# Side-chain replacements in a minibinder against a Bifidobacterium helix-turn-helix protein

How does a small helical protein grip a surface where methionine, leucine and phenylalanine lie close to several arginines? Nonpolar groups benefit from being covered, whereas charged groups need water or a partner. That was the problem posed by this site on a DNA-binding helix-turn-helix protein from Bifidobacterium.

Target sequence: MPCQDGMVPFMNRLLTRNRRRIEYSVVNTVKGGNGMEAQLMRLQDLRLEEGMSLEQLAGLSGVDHDRLAMFENNPETVRNMHLDTACQIAKALHCNVLELHPDEGWRGGIHCAESGLRDIRRTRGYTQSELSEMTGIPQPNISWFETGYRSTSGMRLDTARRLSEALQCDPTDFLKEAYRRYEFKCCI

Starting 87-residue minibinder: PSPLERALEKLRILQQIEALYAKLSKVFNPEIARLFNEVIPEARIKAGSPEYERAKREFDEYVSKRLSGETVEEFRRLFRLIEELLA

The two are predicted to dock like this:
Amino acid sequence: MPCQDGMVPFMNRLLTRNRRRIEYSVVNTVKGGNGMEAQLMRLQDLRLEEGMSLEQLAGLSGVDHDRLAMFENNPETVRNMHLDTACQIAKALHCNVLELHPDEGWRGGIHCAESGLRDIRRTRGYTQSELSEMTGIPQPNISWFETGYRSTSGMRLDTARRLSEALQCDPTDFLKEAYRRYEFKCCI
Amino acid sequence: PSPLERALEKLRILQQIEALYAKLSKVFNPEIARLFNEVIPEARIKAGSPEYERAKREFDEYVSKRLSGETVEEFRRLFRLIEELLA
Repeated sequence: MPCQDGMVPFMNRLLTRNRRRIEYSVVNTVKGGNGMEAQLMRLQDLRLEEGMSLEQLAGLSGVDHDRLAMFENNPETVRNMHLDTACQIAKALHCNVLELHPDEGWRGGIHCAESGLRDIRRTRGYTQSELSEMTGIPQPNISWFETGYRSTSGMRLDTARRLSEALQCDPTDFLKEAYRRYEFKCCI
Repeated sequence: PSPLERALEKLRILQQIEALYAKLSKVFNPEIARLFNEVIPEARIKAGSPEYERAKREFDEYVSKRLSGETVEEFRRLFRLIEELLA
């Protein structure tokens, strides 16, 4: 069912989020910010735009309150967040998982028909070695994710960002079907 | 282009989007709003996803039969501005 807060909730969210992103970029540029201050505010900004307390986000995402506080205060912990945790938070915030990442300039939401890292890589025509060079991710790690020796649900968010950018797909395409697809139709 | 110049360009685009949307929101009825809301999820737009392209096409077909050509072109311009903002 459509959300009753405004006729087009996704448009309101798009406008609000992008105004904050622009204003933050201006502040960091004018004040001489080097990205640290921006990184500390990204997750908090998304949460506050949704009007949530940390406790409310913890309840909706299933992620512990203290872990969320840590993510809001420490950008390095966000880069190293497991992909499944990032998906839980992004789902609760009605955003793409890459919006949680502190660095700007990423692409997300491009879903491909292939399932899993190996099929996506092979369809794009890259060897594991070529993908390793493109992303800076060690070739053995790519192999471990493809064979299932390491679960992609435990892939670090920054690793998932690098792979998805190189392969022009969404990080959720690396996960089992249950995590891979979600729809943003209206606020819950 | 400097980081500041990029930020100011995005602001200008956002302001155009806001002005155009305010004008176009006046023609919304519940069905136009529902279809429009299916086009706008930011992640789909950034991705250029099949879902975005389908929703955009369905919206365009619906409004083309019911609204003036000028208004339809304004919706098409709105979507182009949003794509540019998110690029």

All structures and binding changes here came from a computational model, and none was measured.

Initially, the binder's first helix lay against target Leu15, Arg19, Ile22 and Val26, while its second covered target Met7, Val8, Phe10 and Met11. Each step made replacements in the binder and was compared with the parent, meaning the best design up to that point.

## Step 1: p.Glu18Asp and p.Phe36Tyr

In this variant, the interaction with the target was predicted to weaken. Binder Glu18 had touched target Leu15 and formed a salt bridge with Arg19, while binder Phe36 had covered target Val8 and Met11. A shorter acid or an added hydroxyl might have disturbed these contacts, but the variant could not be placed reliably, so the cause remained uncertain. The parent was kept.

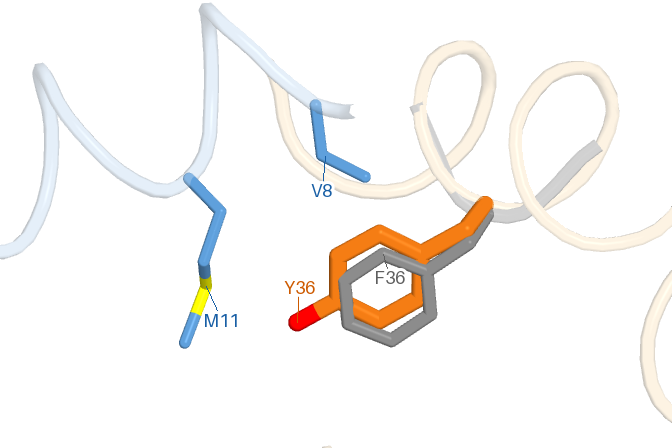
p.Phe36Tyr near target Val8 and Met11, with the variant laid onto the parent's pose (old side chain gray, new one orange, target residues blue). Each close-up shows one of several predicted models, with close polar atoms joined by dashes; a bond that most other predictions lack is treated as absent in the text.

## Step 2: p.Leu14Met and p.Ile17Val

The computed verdict was an equivalent binder. In the first helix, Met14 met target Leu15, Arg19 and Ile22 just as leucine had, and binder position 17 only grazed target Met11 and Leu15 with either side chain. These conservative changes apparently preserved the nonpolar fit, and neither was retained.

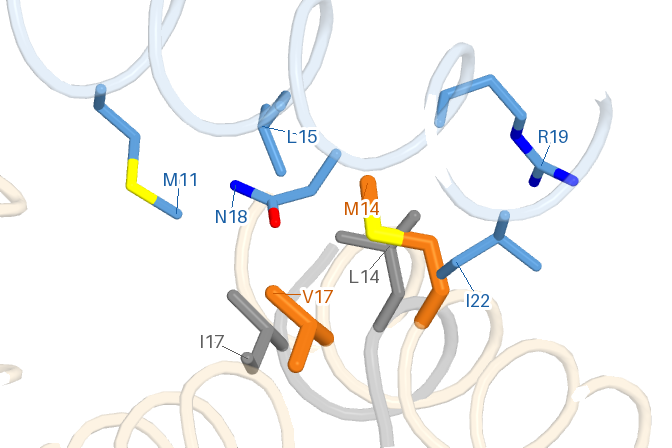
p.Leu14Met and p.Ile17Val with target Met11, Leu15, Asn18, Arg19 and Ile22.

## Step 3: p.Ala43Met and p.Leu86Phe

Relative to the parent, this pair was predicted to be neutral for binding. Both binder positions had been marginal. In a shifted pose, Met43 in the second helix reached target Asn96 and Glu183, and Phe86 in the fourth reached target Leu14 and Trp106. The added contacts brought no clear advantage, so the parent stayed.

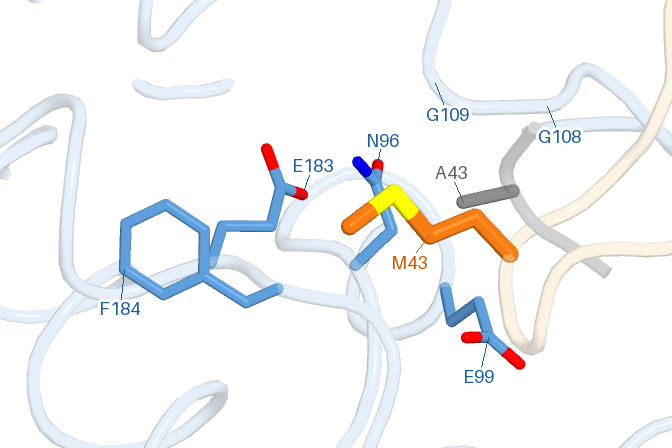
p.Ala43Met with target Asn96, Glu99, Gly108, Gly109, Glu183 and Phe184.

## Step 4: p.Asn29Asp

This replacement left modelled binding as it was. The binder's loop residue barely brushed target Met7 as either amide or acid, so the new charge probably had little to act on. It was not adopted at this step.

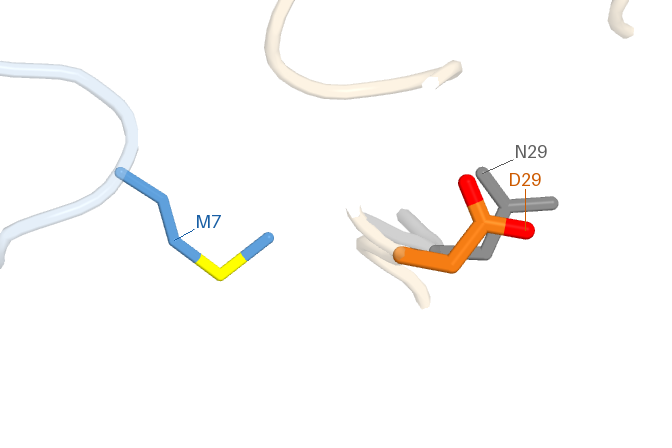
p.Asn29Asp beside target Met7.

## Step 5: p.Pro41Ala

Predicted binding improved greatly over the parent. Binder Pro41, in the second helix, had touched target Phe10 and Phe184, whereas alanine kept only Phe10. The pose shifted: binder Arg44 reached target Phe10, and binder Arg6 and Lys10 reached target Trp106. Binder Lys46 also moved away from the like charge of target Arg21, although binder Glu42 lost its salt bridge to that arginine.

Proline lacks the backbone NH needed for regular helical hydrogen bonding, so alanine plausibly let the helix settle better against the target. This variant became the parent.

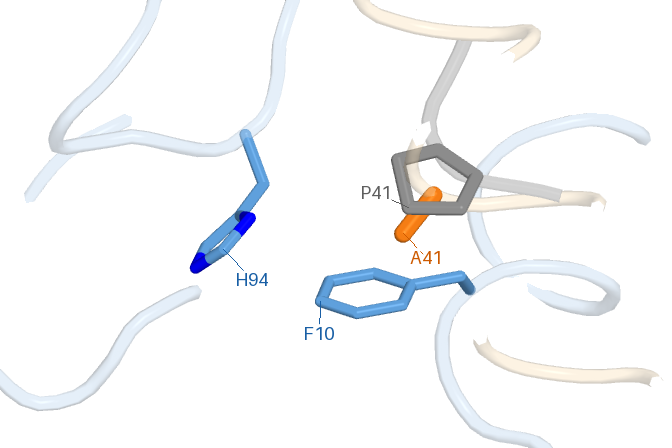
p.Pro41Ala with target Phe10 and His94, the earlier binder laid onto the new pose.

## Step 6: p.Ile45Lys and p.Lys46Gly

In this variant, the modelled interaction was greatly weakened. At the end of the binder's second helix, Lys45 kept isoleucine's contact with target His94 and its backbone hydrogen bond to Asn96, and also touched Cys95. In the adjoining loop, Gly46 gave up a hydrogen bond to target Thr172 and a salt bridge with Asp173.

Binder Arg44 meanwhile left target Phe10, Arg13 and Leu14 and paired with Glu99. That lost packing may have mattered, but this step could not apportion blame between the replacements. Both were discarded.

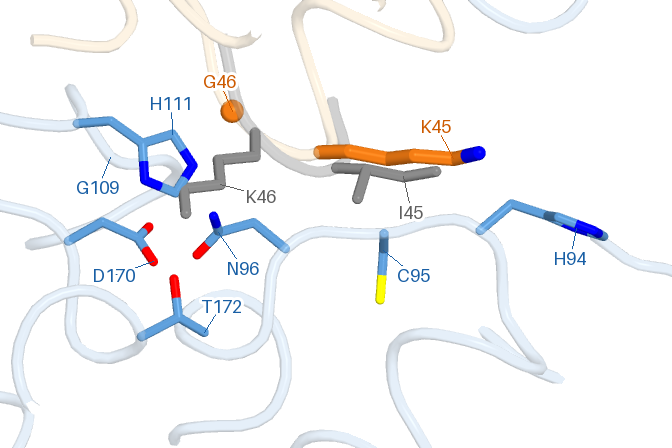
p.Ile45Lys and p.Lys46Gly with target His94, Cys95, Asn96, His111, Asp170 and Thr172.

## Step 7: p.Asn29Asp and p.Arg44Met

The predicted verdict was an improved binder. Arg44, in the binder's second helix, had lain against target Phe10 and Leu14 with its charge close to target Arg13 and Arg17. Methionine kept that nonpolar packing and the backbone hydrogen bond to target Asn96. It also packed against target Arg17 and His94, though arginine's hydrogen bond to the His94 backbone was lost.

Binder Asp29 still only skimmed target Met7 and had been neutral on the earlier parent. The likelier explanation was therefore that Met44 relieved charge repulsion. Both replacements were carried forward.

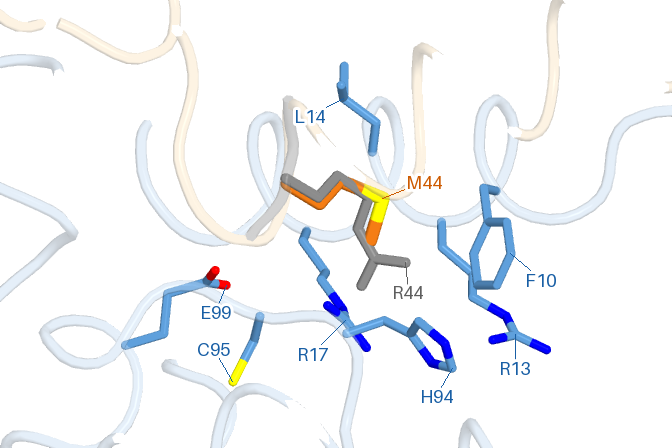
p.Arg44Met with target Phe10, Arg13, Leu14, Arg17, His94, Cys95 and Glu99.

## Step 8: p.Glu83Arg

This charge reversal in the fourth helix was likely neutral for binding, according to the prediction. Arginine rested on target Ile110, which glutamate had scarcely reached, while binder Ala47 lost its backbone hydrogen bond to target His111. The changes may have offset each other or both been minor. The parent remained.

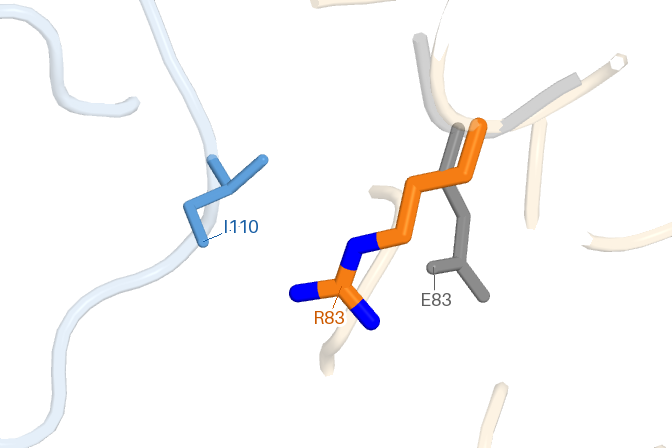
p.Glu83Arg beside target Ile110.

## Step 9: p.Lys46Gly

On its own, this replacement left predicted binding essentially unchanged. The binder's loop lost its packing against target His111 and Asp170 and its polar bonds to Thr172 and Asp173, while binder Ser49 picked up His111. The salt bridge seemed dispensable, perhaps because water competes well for such pairs. Glycine was not retained.

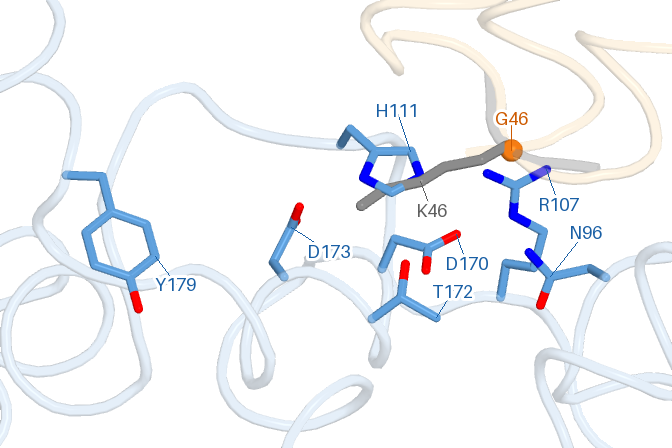
p.Lys46Gly with target Asn96, Arg107, His111, Asp170, Thr172, Asp173 and Tyr179.

## Step 10: p.Ile40Asp

Computed binding deteriorated sharply against the parent. Binder Ile40, in the second helix, had covered target Phe10, Met11 and Leu14. Aspartate kept only Phe10 of these and formed a salt bridge with target Arg13. The pose shifted, and binder Met44 came off target Phe10 and Leu14. The ion pair apparently could not repay the lost packing and the cost of placing a charge on a nonpolar patch. The variant was dropped.

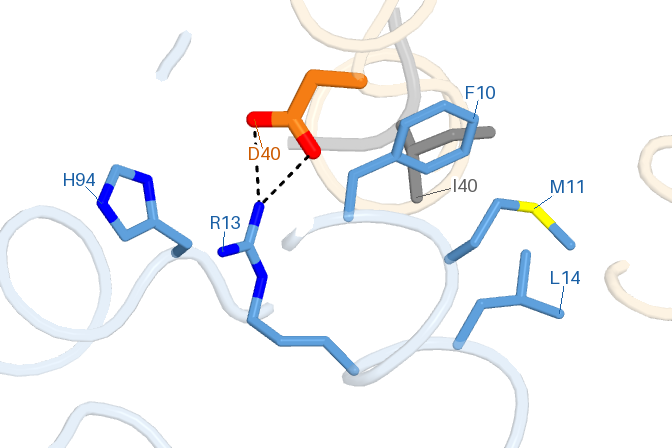
p.Ile40Asp with target Phe10, Met11, Arg13, Leu14 and His94.

## Step 11: p.Pro30Ala and p.Ile82Met

In this variant, the predicted interaction was preserved. Ala30, at the start of the binder's second helix, largely let go of target Met7, and binder Met82 traded isoleucine's contact with target Met11 for one with Leu14. Proline is usually comfortable at a helix start, which may be why removing this one offered no evident gain. The parent was kept.

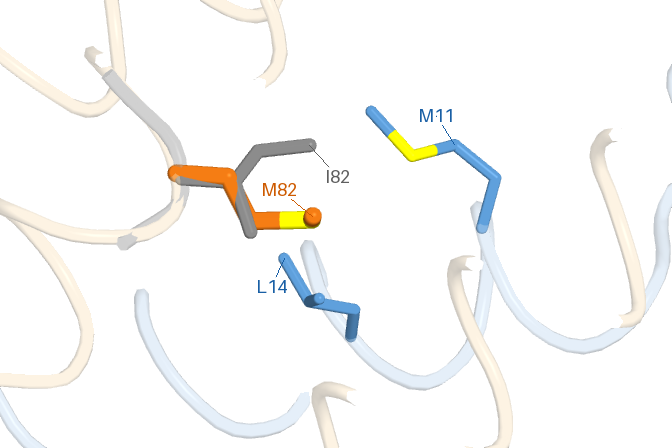
p.Ile82Met with target Met11 and Leu14.

## Step 12: p.Ile45Met

The model's verdict was an equivalent binder. Methionine maintained the contact with target His94 and the backbone hydrogen bond to Asn96, and extended to Lys91, while binder Met44 lost touch with target His94. One uncharged, nonpolar side chain seemed to serve as well as the other, and isoleucine stayed.

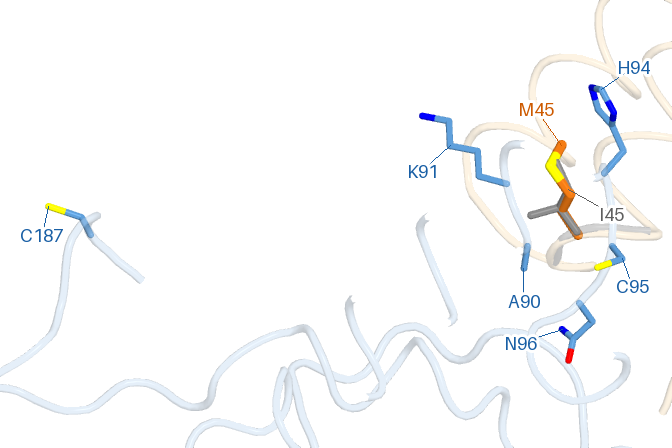
p.Ile45Met with target Ala90, Lys91, His94, Cys95, Asn96 and Cys187.

## Step 13: p.Ile40Ser and p.Ala87Leu

This pair was predicted to be detrimental to binding. Binder Ser40 still touched target Phe10 and Met11 but no longer reached Leu14. Leu87, at the binder's C-terminus, gained packing on target Ile110, and binder Ala47 lost its backbone bond to target His111. A small polar residue at position 40 was the plausible culprit given step 10, though it was not tested alone. Neither replacement was kept.

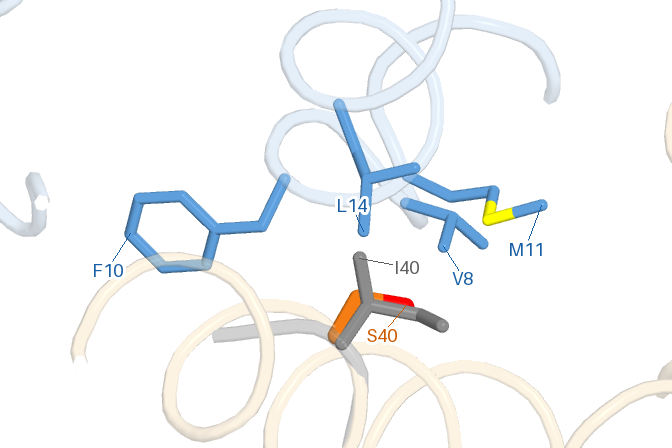
p.Ile40Ser with target Val8, Phe10, Met11 and Leu14.

## Step 14: p.Ile45Lys

Alone, this replacement weakened modelled binding. Lysine retained the contacts with target His94 and Asn96. Binder Met44 lost target His94, but that had also happened harmlessly in step 12, so the contacts did not explain the decline. Positive charge may have been unwelcome near target His94 and Lys91, which would also implicate Lys45 in step 6. The parent stood.

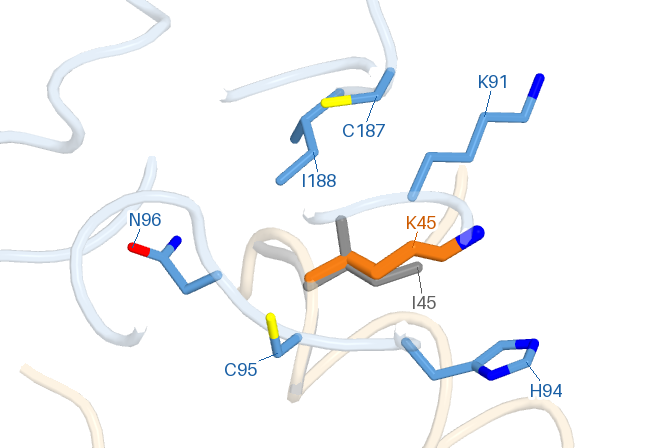
p.Ile45Lys with target Lys91, His94, Cys95, Asn96, Cys187 and Ile188.

## Step 15: p.Tyr21Val

Predicted binding held steady against the parent. Valine in the binder's first helix touched target Met11 as tyrosine had, and binder Asn37 gained a hydrogen bond to the backbone of target Met7. The aromatic ring appeared unnecessary, but valine offered no clear gain and was not adopted.

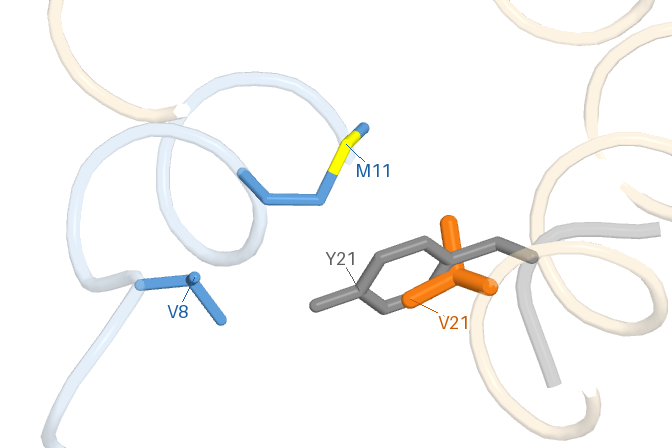
p.Tyr21Val with target Val8 and Met11.

## Step 16: p.Phe36Tyr and p.Ile40Tyr

In this variant, the computed interaction was weakened. Binder Tyr36 still met target Val8 and Met11, and Tyr40 still met target Phe10, Met11 and Leu14. Elsewhere, binder Ile82 moved from target Met11 to Leu14, and binder Glu18 lost target Leu15. Extra bulk or poorly solvated hydroxyls might have strained the fit, but neither tyrosine was tested alone. Both were discarded.

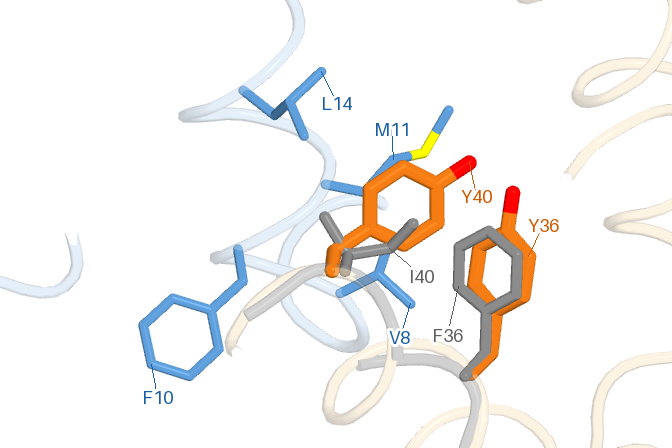
p.Phe36Tyr and p.Ile40Tyr with target Val8, Phe10, Met11 and Leu14.

## The best design and what the target wanted

The best design came from step 7 and carried p.Asn29Asp, p.Pro41Ala and p.Arg44Met. It had a confidently modelled interface and was predicted to bind far better than the starting design.

Final sequence: PSPLERALEKLRILQQIEALYAKLSKVFDPEIARLFNEVIAEAMIKAGSPEYERAKREFDEYVSKRLSGETVEEFRRLFRLIEELLA

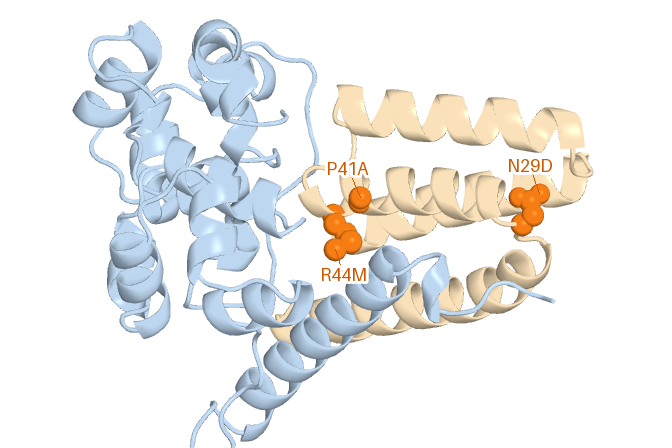
The whole final complex, with the target pale blue, the binder pale orange and side chains that differ from the start as orange spheres.

The predictions favored a regular second helix presenting nonpolar side chains to target Val8, Phe10, Met11 and Leu14. On the binder, that meant Phe36, Ile40, alanine in place of proline at 41, and an uncharged methionine at 44 beside the target's arginines. Position 45 accepted isoleucine or methionine against target His94, with the backbone at 44 and 45 bonding to target Asn96. In the first helix, binder Leu14 and Glu18 continued to meet target Leu15, Arg19 and Ile22, though their individual importance was not established.

The model disfavored aspartate at binder position 40, lysine at 45 and probably arginine at 44. Serine at 40, tyrosine at 36 or 40 and aspartate at 18 were suspect, having appeared only in pairs that fared worse. Positions 21, 29, 46 and 83 tolerated the replacements tried alone. Overall, the predictions favored close, uncharged coverage of the patch around target Phe10 over extra peripheral contacts or salt bridges.